A protein surface that mixes hydrophobic side chains with polar amides sets a binder two tasks at once: to cover the nonpolar atoms, and to supply hydrogen bonds to the polar groups that lose their water in the process. The largely helical site considered here, on a metalloregulator ArsR/SmtB family transcription factor from Alteromonadaceae, posed this problem to a nanobody. All structures and binding effects described came from computation, and none from measurement.

The target sequence was: MKMQTEHFFRCLADPVRLNLVLLLMHNSNKGELCSCELAEVLNEKLSTVSRHLVLLRNKGIVKENRHELWLYYQMSDELPSWAQDILNSCYQGNQHRLLALPALFQGKGEQRLCS

The starting nanobody was: EVQLVESGGGLVQPGGSLRLSCTTSTSLSSFVVAGWYRQAPGKQRELVASITRSGSTYYADSMKGRFTISRDNARNTVFLEMNNLTTEDTAVYYCNAVKQERRIQYTNYWGQGTQVTVSS

The predicted pose of the binder on its target:
């Protein structure tokens, strides 16, 4: 209810932030993902991904939890219904953008630096 | 428990055709997206084709025009028709289906894979 519509769209009008959101939705059965896992999957610098995740958190799109030395992210529980509907439609029409995700979902047995 | 069972793989000569089937243990209409991926030896798993619950399709560029994905909700089955096969289509083909659990939460399900070998 507190999210302004224009701010929501502006935040998602960036390829990296959109892919982070789609990735978190795609992986939601794992609960939360750390910033280094997200950076590895997207083939982006950790510093770039971390900056985008802070922007997403500040807009209430994702939520952040600290576990020891690392920050973990998941989709916010407080997203309004209209935003969830937009994201669901976006996800369903754009799943092909996430071509590398099966390897991450297989849980290669070890996480690099995050756990 | 959700299970995906692939069938229809096998050995085929170049230029031949195969039809892959993937049967879901729960209603196919409960999945928002289903599709086919493949993995050749030494290569990354790649998307071949996908189909949404509403029937919209997507094909990777290299498969466009040769492969057709379809779904049959009554039989809980997703099909991949593969025509004009070449040795470069040799791979393990995996069925994938995506279920919306609640809100903006999704779970991916995978089959065990079916081997397609194109060889003369």
């Amino acid at each position: 209810m507190k999210m302004q519509t224009e701010h929501f769209f502006r935040c998602l009008a960036d390829p990296v932030r959109l892919n982070l959101v789609l990735l978190l939705m795609h992986n939601s059965n794992k609960g939360e993902l750390c910033s280094c896992e997200l950076a590895e999957v997207l083939n982006e610098k950790l510093s770039t991904v971390s900056r985008h995740l802070v922007l997403l958190r500040n807009k209430g799109i994702v939520k952040e939890n600290r576990h020891e030395l690392w920050l973990y992210y998941q989709m916010s529980d407080e997203l309004p219904s209209w935003a969830q509907d937009i994201l669901n439609s976006c996800y369903q029409g754009n799943q092909h953008r996430l071509l590398a995700l099966p390897a991450l979902f297989q849980g290669k047995g070890e996480q690099r630096l995050c756990s | 428990e959700v299970q995906l069972v692939e069938s229809g793989g096998g050995l085929v000569q170049p230029g031949g055709s195969l039809r892959l089937s993937c049967t879901t243990s729960t209603s196919l209409s409960s999945f928002v997206v289903a599709g086919w991926y493949r993995q050749a030896p030494g290569k990354q798993r790649e998307l071949v084709a996908s189909i949404t619950r509403s029937g919209s399709t997507y094909y990777a560029d290299s498969m466009k025009g040769r492969f057709t994905i379809s779904r049959d909700n009554a039989r809980n089955t997703v099909f991949l028709e593969m025509n004009n096969l070449t040795t470069e289509d040799t791979a393990v083909y995996y069925c994938n289906a995506v279920k919306q659990e609640r809100r903006i939460q999704y779970t991916n399900y995978w089959g065990q894979g079916t081997q397609v070998t194109v060889s003369s």

Residues were numbered sequentially along each chain, without an antibody numbering scheme. Every replacement was made in the nanobody, and each step was compared with the template, the best design up to that point.

The first step, p.Arg103Gln/p.Tyr106Trp, altered CDR3. Arg103 had lain against target Gln84 and bonded through its backbone to Asn88. Tyr106 had rested on target Met25 and Tyr91, with hydrogen bonds to Met25, Ser28 and Asn88. The variant ranked far lower. No reliable complex was modelled, so crowding by the larger indole remained a conjecture, inseparable from the loss of arginine.

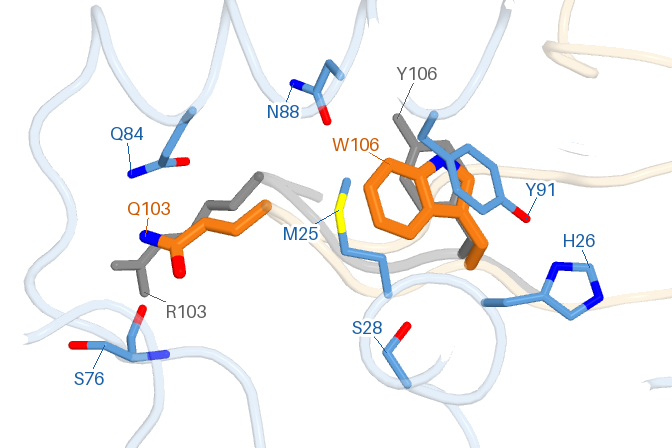
The p.Arg103Gln/p.Tyr106Trp variant is overlaid on the template's pose near target Met25, Gln84, Asn88 and Tyr91, with old side chains gray, new ones orange and target residues blue. Each close-up shows one of several predicted models, with close polar atoms joined by dashes; the text counts only contacts that most of the models share.

With p.Tyr106His, the same tyrosine between target Met25 and Tyr91 was replaced alone. This was predicted to be harmless, with no real gain. Histidine kept both neighbors and the main-chain pairing with Met25, and bonded additionally to the Met25 backbone, although the Ser28 and Asn88 bonds disappeared. A flat, polar ring apparently preserved what mattered most.

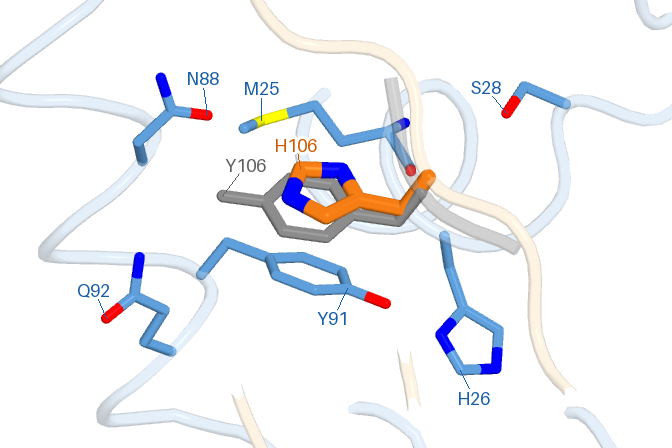
The replacement p.Tyr106His is shown with target Met25, Asn88 and Tyr91.

In p.Gln100Thr/p.Arg103Asp, a CDR3 glutamine that only grazed target Asn88 and Gln92 was changed along with the arginine beside target Gln84. The pair was computed to be highly unfavorable and gave no dependable binding geometry. Charge reversal near the target's acidic Asp77 and Glu78 may have contributed, but neither replacement was isolated.

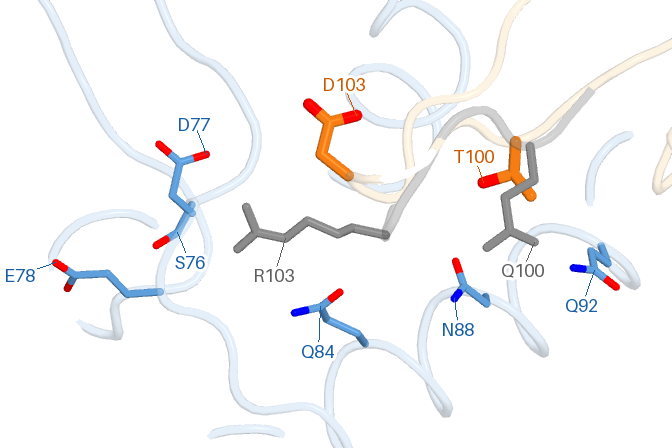
The p.Gln100Thr/p.Arg103Asp variant is overlaid on the template's pose near target Asp77, Glu78, Gln84 and Asn88.

The step p.Tyr106Thr exchanged the ring touching target Met25 and Tyr91 for a small hydroxyl-bearing side chain. The result was inferior by the score. In a shifted pose, threonine hydrogen-bonded to target Met25, Ser28 and Asn29 but no longer packed against Met25 or Tyr91, and nanobody Gln105 left target Ser28. Polar bonds seemingly could not compensate for the ring's coverage.

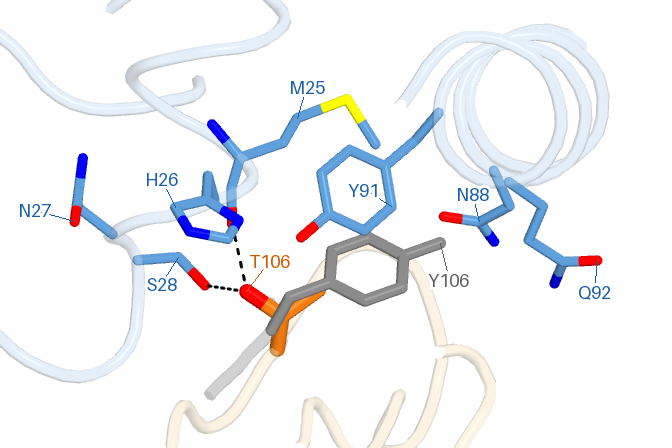
The replacement p.Tyr106Thr is shown with target Met25, Ser28 and Tyr91.

The combination p.Val33Arg/p.Asn108Leu involved a CDR1 valine adjoining target Gln95 and a CDR3 asparagine hydrogen-bonded to target His26. It was predicted to impair binding severely. Leucine could not have kept the side-chain hydrogen bonding, and arginine introduced a charge that would be costly to bury, but without a trustworthy model either explanation was tentative.

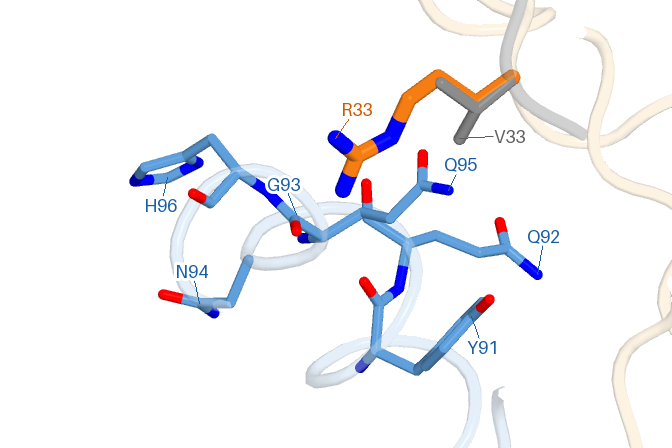
The replacement p.Val33Arg is overlaid on the template's pose near target Tyr91, Gln92 and Gln95.

Next, p.Ile104Met changed a CDR3 residue seated against target Met25, Met75 and Gln84. This design ranked higher and became the template. Methionine retained those partners, reached target Leu79 and Leu87, and bonded through its backbone to Asn88. Its unbranched, flexible chain probably extended further into this hydrophobic patch. Elsewhere, nanobody Tyr37, Gln44 and Tyr106 gained contacts with target Leu99, Pro102 and Gln92, respectively, while nanobody Val33 and Leu47 lost theirs with target Gln95 and Leu99.

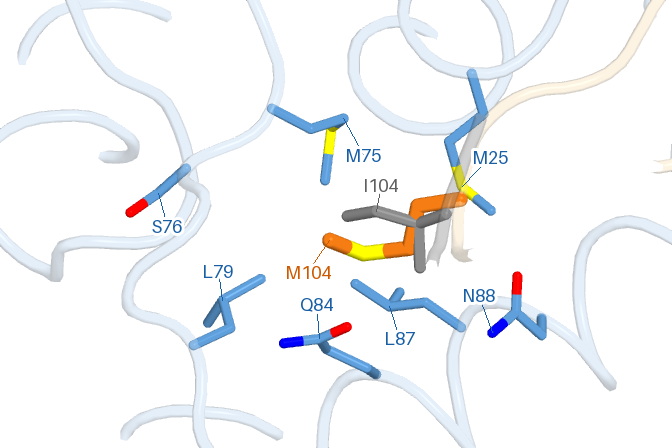
The replacement p.Ile104Met is shown with target Met25, Met75, Leu79 and Leu87.

In that template, Arg103 contacted target Ser81 and Gln84 and formed a salt bridge with Asp85, while Tyr106 lay against target Met25, Tyr91 and Gln92. Replacing both, as p.Arg103Asn/p.Tyr106Leu, was predicted to be very harmful. The nanobody could not be placed with confidence, and the loss of the charge could not be distinguished from that of the ring.

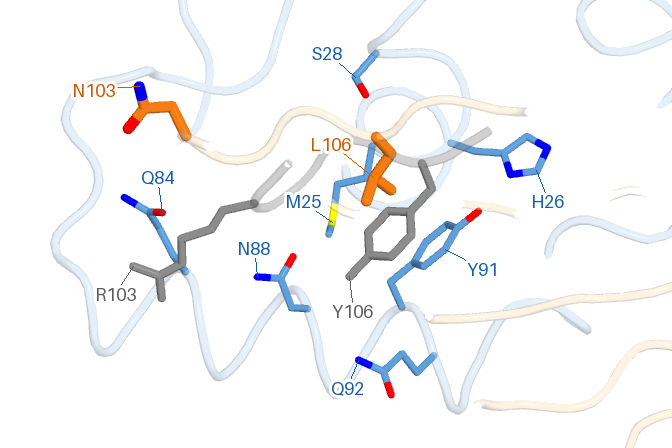
The p.Arg103Asn/p.Tyr106Leu variant is shown with target Met25, Gln84, Asn88 and Tyr91.

The step p.Met104Glu/p.Asn108Ser changed the methionine in the target's hydrophobic patch and an asparagine then bonded to target His26 and Tyr91. The variant was greatly inferior by the score, and its placement was uncertain. A carboxylate among methionines and leucines would be expensive to desolvate, though the shorter reach of serine might also have mattered.

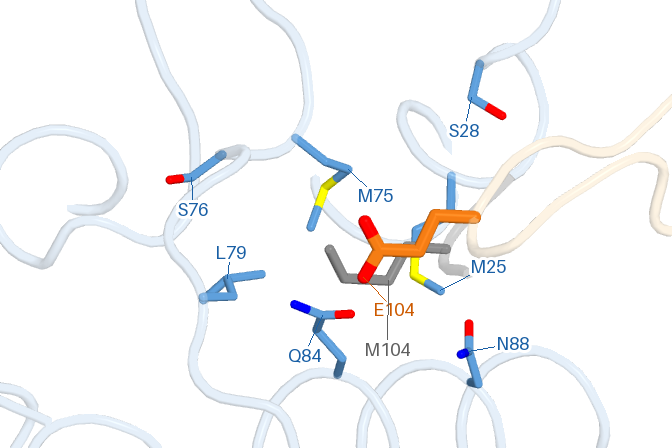
The replacement p.Met104Glu is shown with target Met25, Met75 and Leu79.

For p.Val33Ile/p.Tyr106Arg, the original residues were a valine now beside target Gln92 and the tyrosine bonded to target Asn88 and Gln92. The design ranked much lower, with no credible complex. Exchanging a neutral ring for a flexible cation was the more drastic change and plausibly the cause, but it was not tested alone.

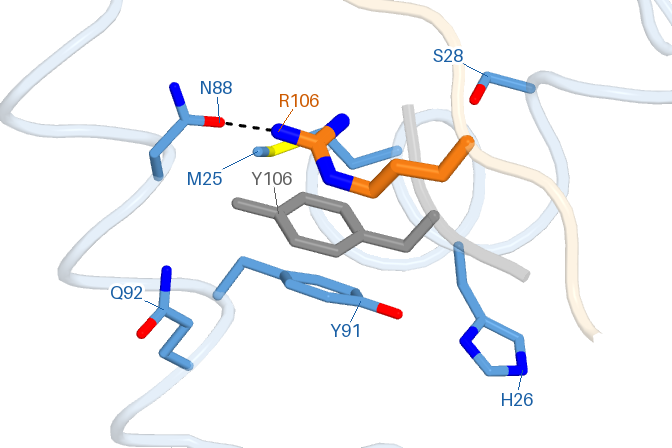
The replacement p.Tyr106Arg is shown with target Met25, Asn88, Tyr91 and Gln92.

Another pair, p.Val32Thr/p.Tyr106Asp, made a CDR1 contact with target Gln92 more polar and put an acid where tyrosine had covered target Met25 and Tyr91. Binding was predicted to be badly impaired, and no settled pose emerged. A short, charged side chain would cover those residues poorly, although a contribution from the threonine could not be excluded.

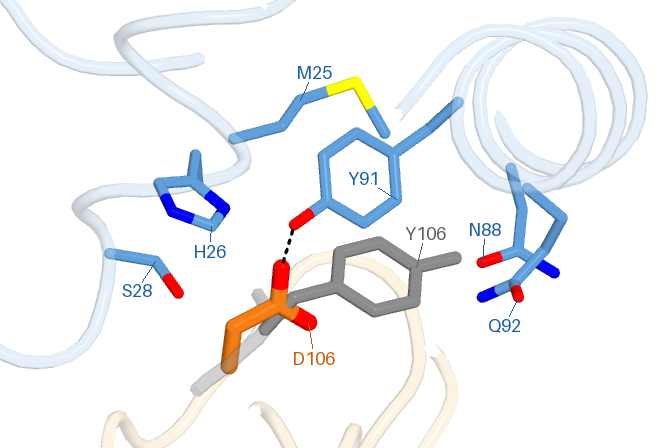
The replacement p.Tyr106Asp is shown with target Met25, Tyr91 and Gln92.

In p.Val33Trp/p.Thr107Val, the valine had touched only target Gln92, and the CDR3 threonine had merely brushed target Asn29. The pair was computed to be favorable and was carried forward. The pose shifted, with Trp33 spreading across target Tyr91, Gln92, Gln95, Leu98 and Leu99, whereas Val107 made no persistent contact. Nanobody Leu47 and Ser50 gained contact with target Leu99, while packing against target Pro102, His96 and His26 was lost elsewhere. The broad indole offered the likelier explanation, although its effect was not isolated.

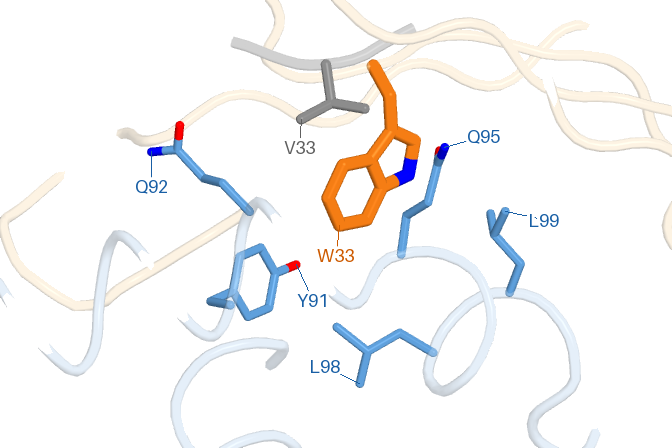
The replacement p.Val33Trp is shown with target Tyr91, Gln92, Gln95, Leu98 and Leu99.

The replacement p.Gln105Phe concerned a CDR3 residue in marginal contact with target Met25. It was computed to be neutral, and the template stood. The ring met target Ser28, but nanobody Tyr37 left target Leu99 and nanobody Arg103 lost its bond to target Gln84. This position appeared peripheral to the interface.

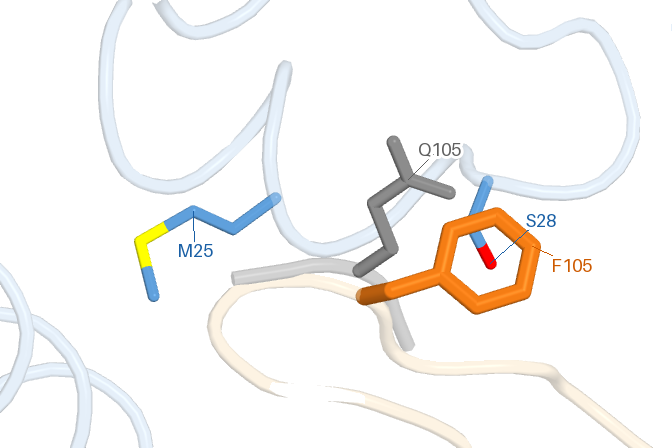
The replacement p.Gln105Phe is shown with target Met25 and Ser28.

A single replacement, p.Tyr106Leu, addressed the tyrosine whose backbone now paired with target Met25 and Asn27 and whose ring lay against Met25, Tyr91 and Gln92. It was predicted to be strongly harmful, leaving no reliable bound model. Hydrophobicity alone evidently did not suffice, perhaps because leucine is neither flat nor able to hydrogen-bond through its side chain.

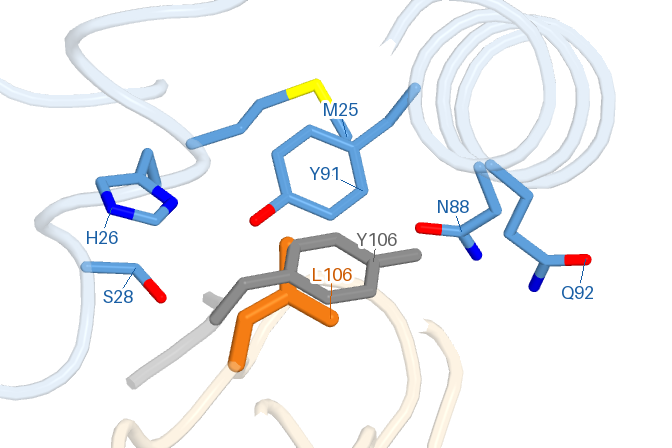
The replacement p.Tyr106Leu is shown with target Met25, Asn88, Tyr91 and Gln92.

With p.Trp33Phe/p.Tyr106Phe, the indole spanning target Tyr91 to Leu99 became a smaller ring, and the tyrosine bonded to target Asn88 and Gln92 lost its hydroxyl. The variant ranked lower. Phe33 no longer reached target Leu99, and Phe106 kept its packing but lost both of those bonds. Nanobody Tyr37 also left target Leu99, while nanobody Arg45 met target Gln106. Reduced coverage, lost polarity or both could have been responsible.

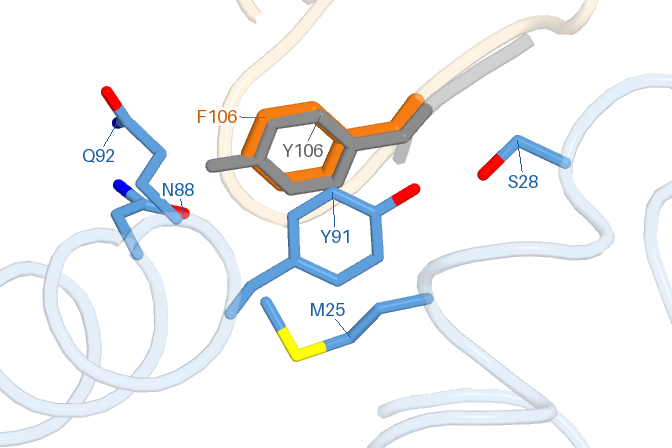
The replacement p.Tyr106Phe is shown with target Met25, Asn88, Tyr91 and Gln92.

The step p.Arg103Thr/p.Gln105Phe replaced the arginine engaged with target Gln84 and Asp85, together with the glutamine skimming target Met25. The design was superior by the score and became the template. Thr103 gave up the salt bridge but hydrogen-bonded to target Gln84 and Asn88. Nanobody Phe105 scarcely met the target, and nanobody Tyr37 lost target Leu99. Because phenylalanine alone had been neutral, the gain probably involved threonine, whose compact side chain may have suited the nearby amides, though the replacements could have acted jointly.

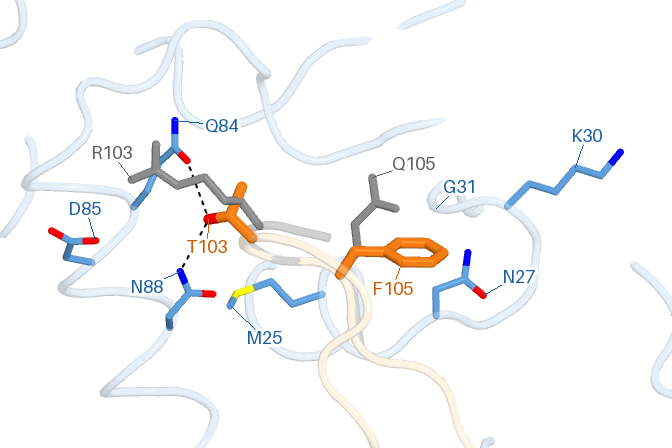
The p.Arg103Thr/p.Gln105Phe variant is shown with target Met25, Gln84, Asp85 and Asn88.

In p.Trp33Gln/p.Tyr106Lys, flexible polar chains replaced the rings lying on target Tyr91, Gln92, Gln95 and Leu98 and on target Met25, Tyr91 and Gln92. This was computed to be markedly unfavorable. In a shifted pose, Gln33 offered only a hydrogen bond to target Gln95, while Lys106 retained target Met25, Tyr91 and Asn88 but lost Gln92. Despite some new contacts elsewhere, nanobody Val32, Ser50 and Val98 lost theirs with target Gln92, Gln95 and Tyr91, suggesting that the rings had supported the surrounding interface.

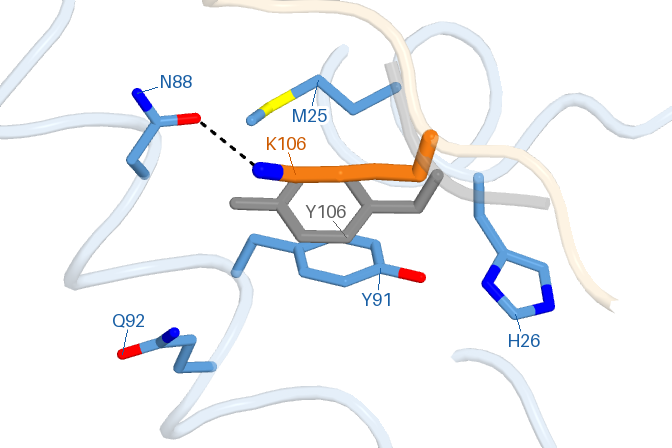
The replacement p.Tyr106Lys is shown with target Met25, Asn88, Tyr91 and Gln92.

The pair p.Tyr58Phe/p.Thr103Ser removed a hydroxyl from the CDR2 ring against target His96 and Leu99, and a methyl group from the threonine bonded to target Gln84 and Asn88. The design ranked about level with the template, which was retained. Both new residues kept their predecessors' contacts, although nanobody Met104 lost target Leu87. Neither removed group seemed essential.

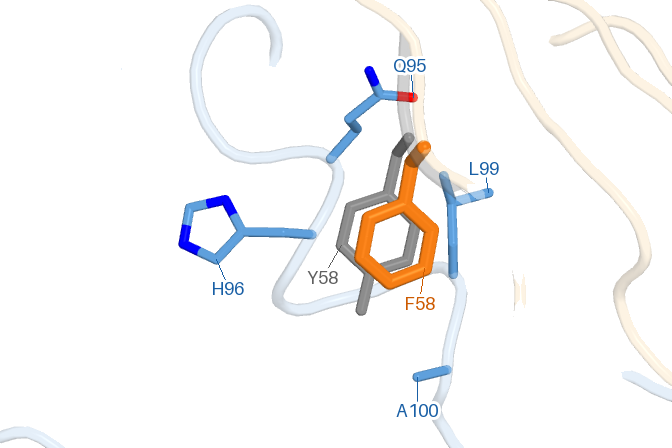
The replacement p.Tyr58Phe is shown with target His96 and Leu99.

The best design overall thus carried p.Val33Trp/p.Arg103Thr/p.Ile104Met/p.Gln105Phe/p.Thr107Val. It ranked far higher than the starting nanobody, and its interface was predicted with confidence.

Its sequence was: EVQLVESGGGLVQPGGSLRLSCTTSTSLSSFVWAGWYRQAPGKQRELVASITRSGSTYYADSMKGRFTISRDNARNTVFLEMNNLTTEDTAVYYCNAVKQERTMFYVNYWGQGTQVTVSS

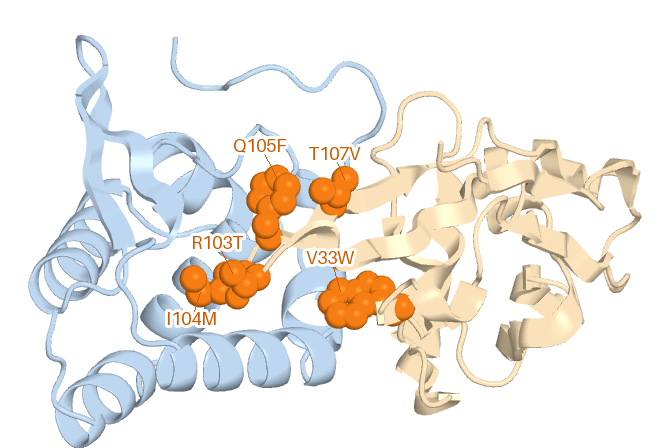
The whole final complex is shown with the target pale blue, the nanobody pale orange and the side chains that differ from the start as orange spheres.

Taken together, the predictions favored an interface carried by nanobody positions 33, 104 and 106. Position 104 was best served by a flexible hydrophobic chain reaching target Met25, Met75, Leu79 and Leu87. Position 106 called for a flat ring with a polar group, tyrosine or histidine, against target Met25 and Tyr91. At position 33, the preferred designs had a broad tryptophan covering target Tyr91, Gln92, Gln95 and Leu98. A small hydroxyl-bearing residue at 103 suited target Gln84 and Asn88, and the salt bridge there was dispensable. Nanobody Asn108 supplied a hydrogen bond to target His26, and either tyrosine or phenylalanine at 58 covered target His96 and Leu99, whereas positions 105 and 107 made little direct contact. The predictions argued most clearly against leucine or threonine at 106. Charged residues at 33, 104 or 106, aspartate at 103 and the loss of Asn108 also appeared best avoided, although each had been examined only alongside another replacement.